Client: Which surface of the target does this antibody cover?

Consultant: Mostly loops, along with a few strand residues, on a domain of the cation-independent mannose-6-phosphate receptor (UniProt P08169). The structures and binding outcomes here are all predictions, with no measurements behind them.

Client: The target sequence is: LLCGVSDGKQRFDLSALARHSELEQNWEAVDGSQREAEKKHFFINICHRVLQTGQARGCPEDAAVCAVDKNGSKNLGRFISSPTREKGNIQLSYSDGDECGGGQKIITNITLMCKPGDLESAPVLTTSRADGCFYEFEWRTAAACVL

The starting Fv is: VH: QVQLVQSGAEVKKPGASVKVSCKAFGYTFTDYYLHWVRQAPGQGLEWVGWINPNSGGTNYAQKFKGRVTMTRDTSISTAYMELSRLRSDDTAVYYCARGEDYSYGYFDYWGQGTMVTVSS VL: DIQMTQSPSSVSASVGDRVTIACRASQSISSYLNWYQQRPGKAPQLLIYAASSLQSGVPSRFSGSGSGTDFTLTINSLQPEDFATYYCQQSYRIPYTFGGGTKLEIK

Folding the sequences together gives this model.
Amino acid sequence: LLCGVSDGKQRFDLSALARHSELEQNWEAVDGSQREAEKKHFFINICHRVLQTGQARGCPEDAAVCAVDKNGSKNLGRFISSPTREKGNIQLSYSDGDECGGGQKIITNITLMCKPGDLESAPVLTTSRADGCFYEFEWRTAAACVL
Amino acid sequence: QVQLVQSGAEVKKPGASVKVSCKAFGYTFTDYYLHWVRQAPGQGLEWVGWINPNSGGTNYAQKFKGRVTMTRDTSISTAYMELSRLRSDDTAVYYCARGEDYSYGYFDYWGQGTMVTVSS
Amino acid sequence: DIQMTQSPSSVSASVGDRVTIACRASQSISSYLNWYQQRPGKAPQLLIYAASSLQSGVPSRFSGSGSGTDFTLTINSLQPEDFATYYCQQSYRIPYTFGGGTKLEIK
């Protein structure tokens, strides 16, 4: 598995976003409506499983994205595919998450968009499908810029 | 008023199994994890594992994996811990405890404890 | 696993004294440190959670401090009912682990 993508002419590397050590922190998604409802926390890593520490300590061992709420934690997808180029952006598709009904397993896509000079941004949840089987995040970051 | 009430003391021979129950009162049983913590006579506290009563999902300390099974019956707000292939160093008081696992993982209410004695 | 080391293992003090109990983690646990009191023959009771937050119903003479690897429990103006064993517990990572305990004897 690679933590980057090349399209023959341009090269991209997401490794700066990966968190490997318990001294680091998972990325946490910001929900635009989080003020009104019970908080659901999304712990995200890039090209690596989430760190099982703090509020994410009960996350499934191989989750690359994990949702945590008062009812427990869920695997929202594993890092088992390399990133791809999608319409000028970079997509990570995390698949083979927890069962979500009908024999399906949860999939999470993260679309990373180049934003020069911004390394302190965070991923944002943009889609939470009603059947609980699909999640989408967008992330504007300098890490998604061409090398 | 939150209360956890455990089953009574047990005396077992080595190689046997024991099943301890913990009945919850005064709160929504499925909203909190139930943990099991043991204390050998004169010794400190040792975490055995948890069960999420909502999903039935469990997590066990490595030393107990393969010998412990945690279950629950949500219709009667009761959790169970079964420990098999008992040996003398399993002699301990076994506590159930309600965990606040969303945030800081503390045990705010404890059962009274169940003494399990393993002797030949 | 995260090792939790408590010191001292026992302490003898008089009513009215101030006592400090230390707890050290083998790696950073942020503020995921909880304190319990266990009186003889009884189940533990939560005193402090998140390193410094006092549980409801616990007397204000109890306080906690620390972050990272080094934590303390302080009991101001000891009372006769404070005779007990005190445990720290980390919840930063599974398996949850406890310190070895500090037995407080009132003299």

How do they meet?

Consultant: Numbering runs sequentially along each chain; antibody residues carry VH or VL, and the others are the target's. Arg57 hydrogen-bonds to VL Tyr96 and to backbone in CDR-H3 and CDR-L3. VL Tyr32 and VL Tyr92 lie against Gly54, while VH Tyr102 covers His41, Val68, Asp69 and Lys70. Salt bridges join VL Arg93 to Glu22 and VH Asp31 to Lys70.

Client: The first trial combines VH p.Gly99Asp, p.Asp101Gly and p.Tyr106Phe in CDR-H3. What happens?

Consultant: Predicted affinity falls sharply. Of the original residues, only VH Asp101 has a steady contact, a backbone hydrogen bond to Arg57. The variant cannot be placed reliably on the target, so contacts cannot tell us which substitution is responsible.

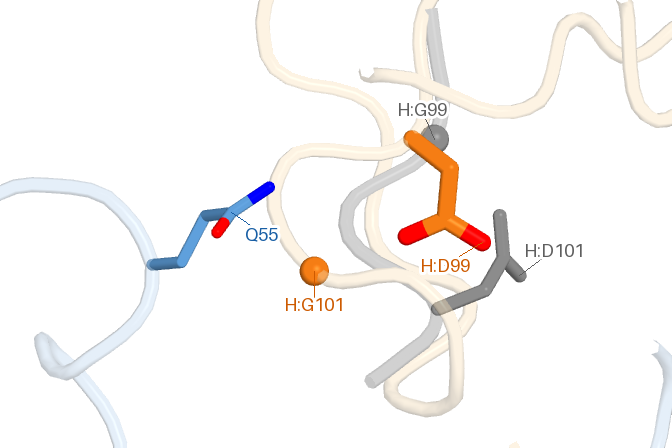
VH p.Asp101Gly and p.Gly99Asp near target Gln55, with the old binder overlaid on the new pose, old side chains gray, new ones orange and target residues blue. Only one of the repeated predictions is pictured each time, with dashes for its possible hydrogen bonds; a bond that most other predictions lack is treated as absent in the text.

Client: And VH p.Gly99Asp and p.Tyr106Phe with p.Asp101Tyr instead?

Consultant: That is also predicted to be very harmful. No dependable pose emerges, leaving the fate of the Arg57 bond unknown. The two shared substitutions are suspects, but neither is tested alone.

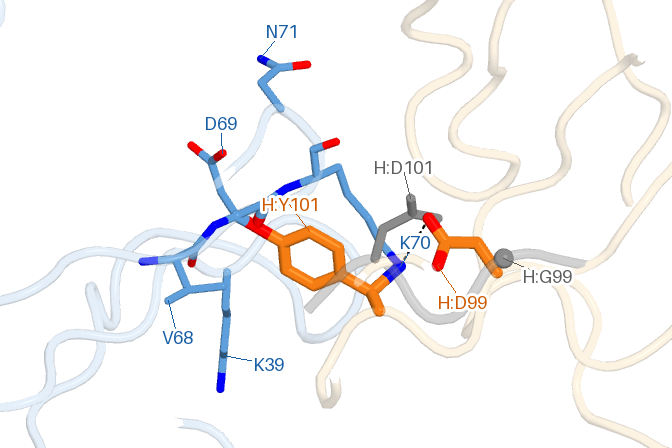
VH p.Asp101Tyr and p.Gly99Asp with target Lys39 and Val68 through Asn71, the old binder overlaid on the new pose.

Client: What about VL p.Ala50Lys, in CDR-L2?

Consultant: Predicted affinity drops steeply. The alanine has no steady target contact, and with lysine the binding pose is uncertain. Perhaps a long, charged side chain fits poorly among the neighboring loops, but the contacts offer no explanation.

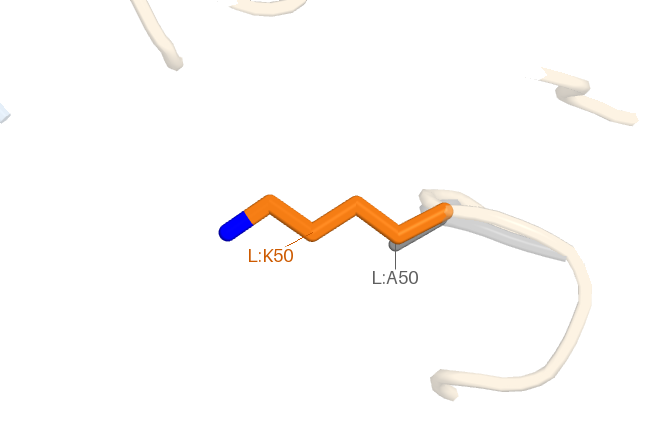
VL p.Ala50Lys, with the old binder overlaid on the new pose and no target residue close enough to draw.

Client: How do VL p.Tyr32His in CDR-L1 and VL p.Tyr92His in CDR-L3 fare?

Consultant: Together they are predicted to be very harmful. Both tyrosines rest on Gly54, with VL Tyr32 hydrogen-bonding to the Gln55 backbone and VL Tyr92 to the backbones of Glu22 and Gly54. Glycine leaves its backbone exposed to broad rings, and smaller, more polar histidines may cover it poorly, though the variant has no trustworthy pose.

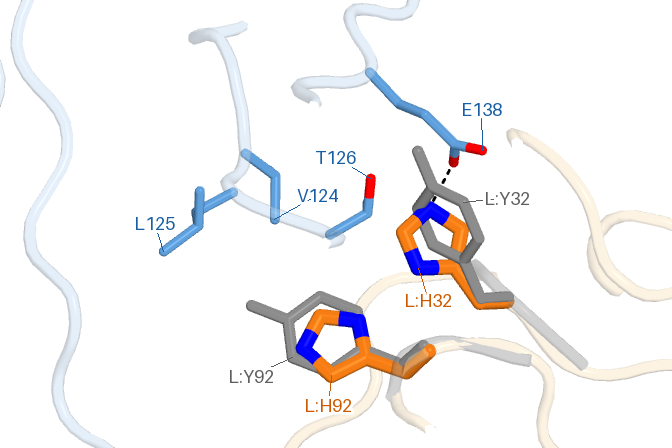
VL p.Tyr92His and p.Tyr32His with target Val124, Leu125, Thr126 and Glu138, the old binder overlaid on the new pose.

Client: What of VL p.Ser28Tyr and p.Arg93Lys, in those same loops?

Consultant: Predicted affinity rises slightly, and both carry forward in the best design so far. VL Ser28 only grazes Leu23, whereas tyrosine packs against that hydrophobic side chain. VL Lys93 keeps arginine's packing and salt bridge with Glu22. The added packing could explain the gain, but the substitutions are not separated.

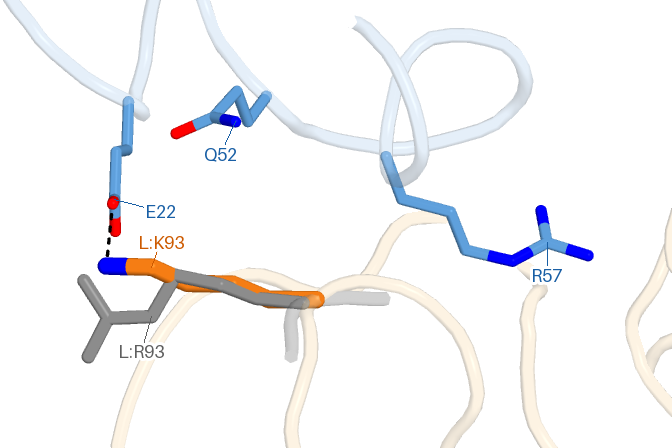
VL p.Arg93Lys with target Glu22, Gln52 and Arg57.

Client: On that design, what does VL p.Ser30Tyr in CDR-L1 do?

Consultant: It lowers predicted affinity. The serine has no regular contact, while tyrosine hydrogen-bonds to the Leu23 backbone and leans on Gln25. Elsewhere, VL Tyr92 gains a bond to Thr53, but VH Tyr102 loses its packing on Lys70. These changes do not clearly explain the decline.

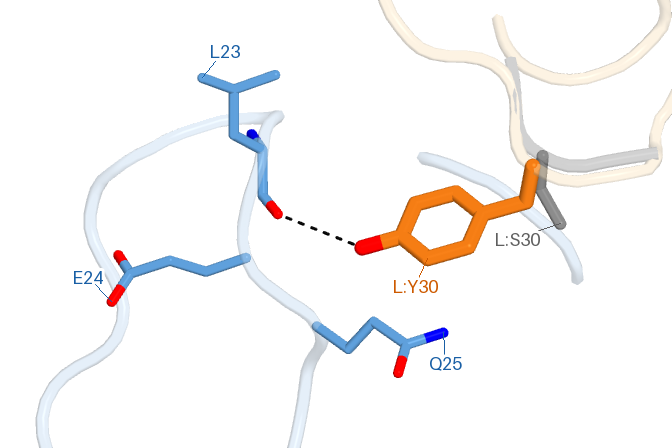
VL p.Ser30Tyr with target Leu23, Glu24 and Gln25.

Client: And VH p.Ser103Gln in CDR-H3 with VL p.Tyr92Thr?

Consultant: The pair is predicted to be harmful. VH Gln103 preserves the backbone bond to Arg57. VL Thr92 hydrogen-bonds to Gly54, but lacks tyrosine's packing on Thr53 and Gly54 and its bond to the Glu22 backbone. VL Tyr32 also loses its bond to the Gln55 backbone. Removing the ring is a plausible cause, though not an isolated one.

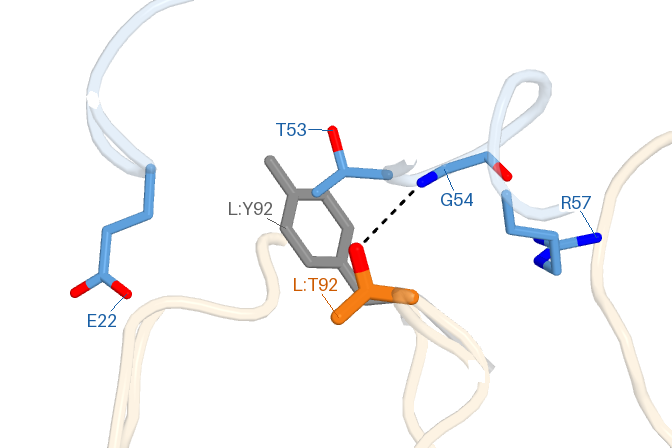
VL p.Tyr92Thr with target Glu22, Thr53, Gly54 and Arg57.

Client: What comes of VH p.Asp101Trp with VL p.Ser30Arg?

Consultant: Predicted affinity falls. VH Trp101 trades the backbone bond to Arg57 for packing on Val68, Asp69 and Lys70, while VH Tyr102 loses its hold on His41 and Val68. VL Arg30 reaches Gln25, which serine does not. This trial alone cannot assign the blame.

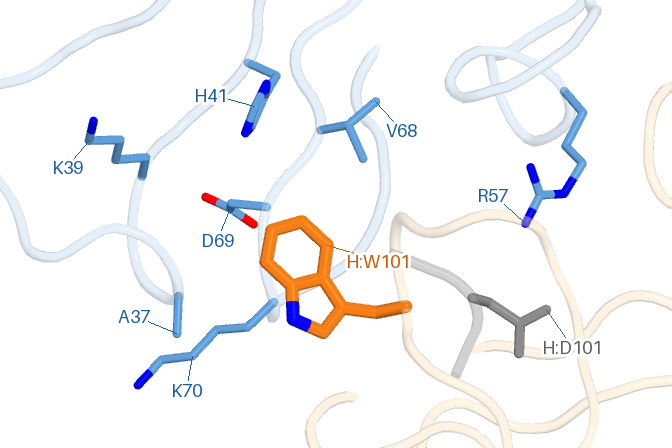
VH p.Asp101Trp with target His41, Arg57, Val68, Asp69 and Lys70.

Client: Suppose VH p.Asp101Trp comes with VH p.Asn59Arg, in CDR-H2, and VL p.Lys93Arg?

Consultant: That combination is predicted to be harmless but no real help, so it is not kept. The tryptophan covers His41, Val68, Asp69 and Lys70, and VH Arg59 bonds to the Gly58 backbone where asparagine has no steady contact. However, VL Arg93 lies against Thr53 without lysine's salt bridge to Glu22, and VH Trp50 no longer rests on Gly58.

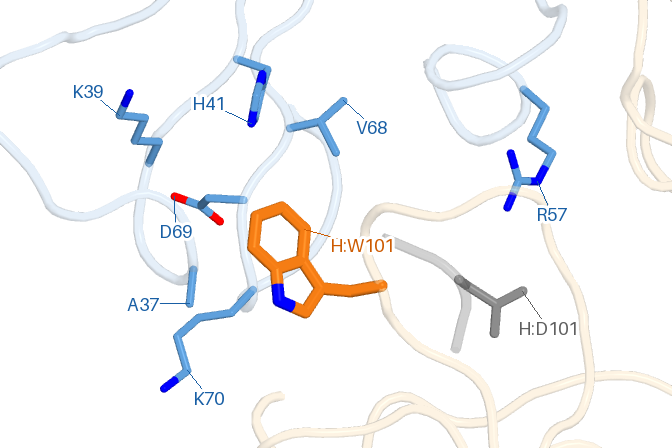
VH p.Asp101Trp among target Lys39, His41, Arg57 and Val68 through Lys70.

Client: And VH p.Asp101Trp by itself?

Consultant: Predicted affinity rises, making this the best design so far. In place of aspartate's backbone bond to Arg57, the indole spreads over strand residues His41, Val68 and Asp69 and adjoining Lys70. VH Tyr102 exchanges packing on Val68 for packing on Gln55. A large ring probably suits the valine, the histidine ring and lysine's hydrocarbon stem. By comparison, adding VL p.Ser30Arg is predicted to be harmful, and the previous trial's two companion substitutions together cancel the benefit.

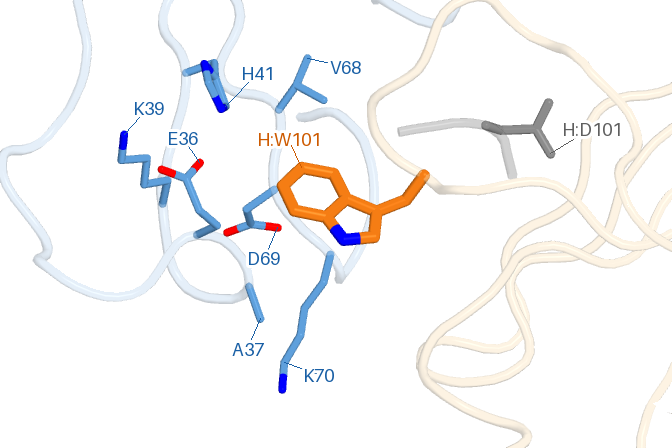
VH p.Asp101Trp beside target Ala37, Lys39, His41 and Val68 through Lys70.

Client: With that tryptophan in place, how about VH p.Asn59Arg, VH p.Glu100Pro and VL p.Ser30Arg?

Consultant: There is a large fall in predicted affinity. None of the replaced residues steadily touches the target. VH Arg59 now bonds to the Gly58 backbone and VL Arg30 to Gln25, while VH Pro100 has no lasting contact. VH Trp50 leaves Gly58, and VH Ser103 and VL Tyr32 each lose a bond to Gln55. Proline may distort CDR-H3, and VL Arg30 is already suspect.

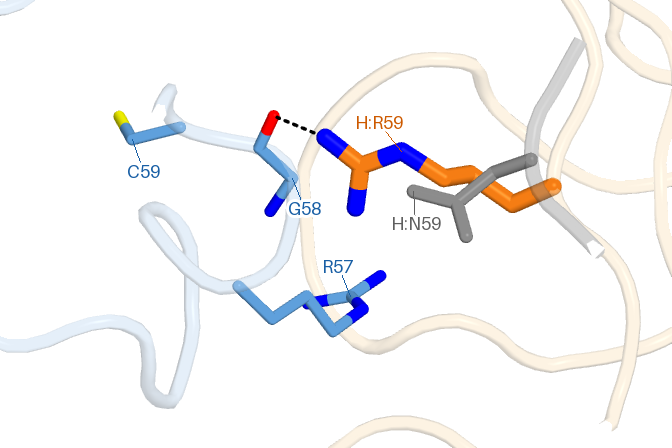
VH p.Asn59Arg with target Arg57, Gly58 and Cys59.

Client: What follows from VH p.Asn52Leu in CDR-H2, VH p.Gly105Asp in CDR-H3 and VL p.Lys93Ser?

Consultant: They are predicted to be strongly harmful. VH Asp105 forms a salt bridge with Arg57, which glycine only brushes. But VH Leu52, now against Asn71, cannot make asparagine's hydrogen bond to the Lys70 backbone, and short, neutral VL Ser93 gives up the Glu22 salt bridge. VH Trp101 also slips off His41 and Val68. The losses seem to outweigh the new charge pair.

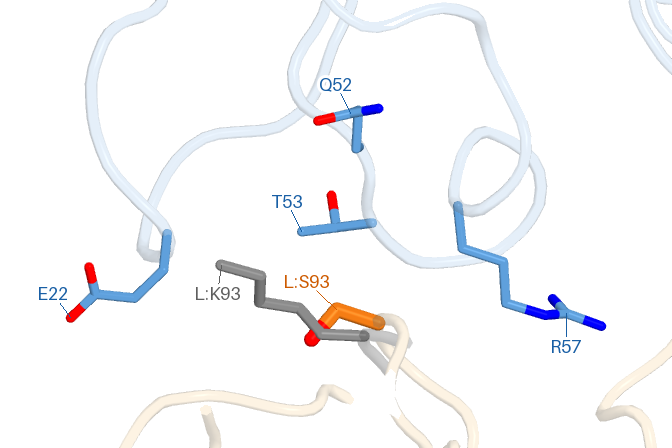
VL p.Lys93Ser with target Glu22, Gln52, Thr53 and Arg57.

Client: How does VH p.Asn59Arg do alongside VH p.Gly99Glu?

Consultant: The pair is predicted to be helpful, and both join the best design so far. Neither old residue has a steady contact. VH Arg59 lies along Gly58 and bonds to the backbones of Gly58 and Cys59, fitting partners for its hydrogen-bond donors. VH Glu99 forms a salt bridge with Arg57. Earlier designs containing VH Arg59 do not improve, which hints that the glutamate matters, but their other substitutions prevent a clean comparison.

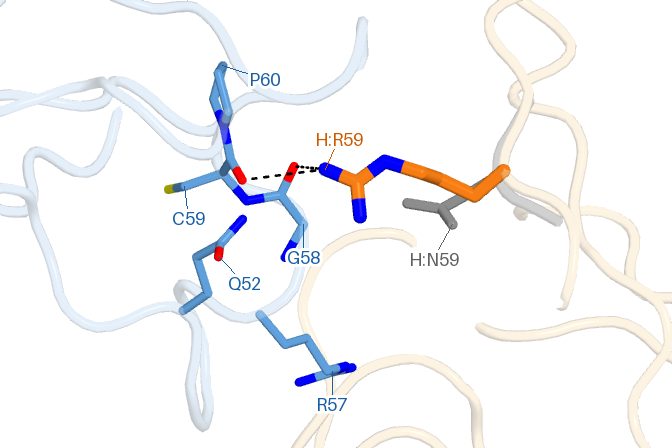
VH p.Asn59Arg with target Gln52 and Arg57 through Pro60.

Client: What about VH p.Tyr33Met in CDR-H1, VH p.Asn54Glu in CDR-H2 and VH p.Glu99Gln?

Consultant: Predicted affinity falls a long way. Neutral VH Gln99 merely skims Arg57, without the salt bridge. VH Glu54 stays against Asn71 but loses asparagine's packing on Lys70 and bond to its backbone, and VH Met33 loses tyrosine's faint touch on Gly72. Losing the charge pair may matter, though any of the three could contribute.

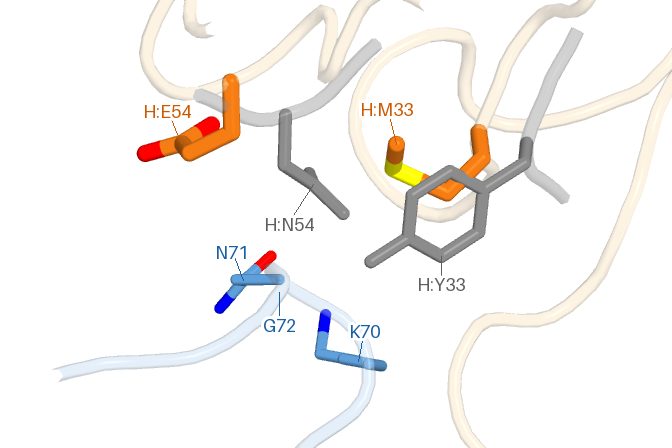
VH p.Asn54Glu and p.Tyr33Met with target Lys70, Asn71 and Gly72.

Client: Which design is best overall?

Consultant: The one carrying VH p.Asn59Arg, p.Gly99Glu and p.Asp101Trp with VL p.Ser28Tyr and p.Arg93Lys. Its predicted affinity is far above the starting design's, and its interface is modelled with confidence.

Its sequence is: VH: QVQLVQSGAEVKKPGASVKVSCKAFGYTFTDYYLHWVRQAPGQGLEWVGWINPNSGGTRYAQKFKGRVTMTRDTSISTAYMELSRLRSDDTAVYYCAREEWYSYGYFDYWGQGTMVTVSS VL: DIQMTQSPSSVSASVGDRVTIACRASQYISSYLNWYQQRPGKAPQLLIYAASSLQSGVPSRFSGSGSGTDFTLTINSLQPEDFATYYCQQSYKIPYTFGGGTKLEIK

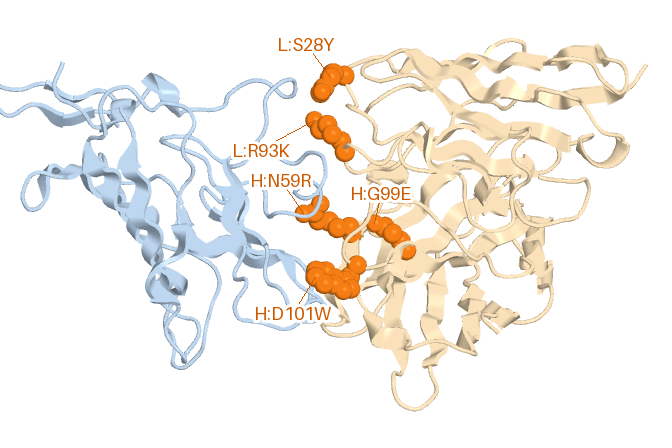
The whole final complex, with the target pale blue, the binder pale orange and side chains that differ from the start as orange spheres.

Client: So what does this target want from a binder?

Consultant: The predictions most directly favor tryptophan at VH 101, over His41 and Val68 through Lys70. Around Arg57 and its loop, they favor glutamate at VH 99 together with arginine at VH 59, alongside VL Tyr96. They also support tyrosines at VL 32 and VL 92 over Gly54, lysine at VL 93 facing Glu22, and perhaps tyrosine at VL 28 on Leu23. Near Lys70, the favored design keeps acidic VH Asp31 and hydrogen-bond donors at VH 52 and VH 54.

They argue against lysine at VL 50 and bulky tyrosine or arginine at VL 30. With less certainty, since the substitutions come in groups, they disfavor shrinking the tyrosines over Gly54, proline at VH 100, and aspartate or glutamine at VH 99. New contacts often fail to raise predicted affinity when established ones are lost along the way.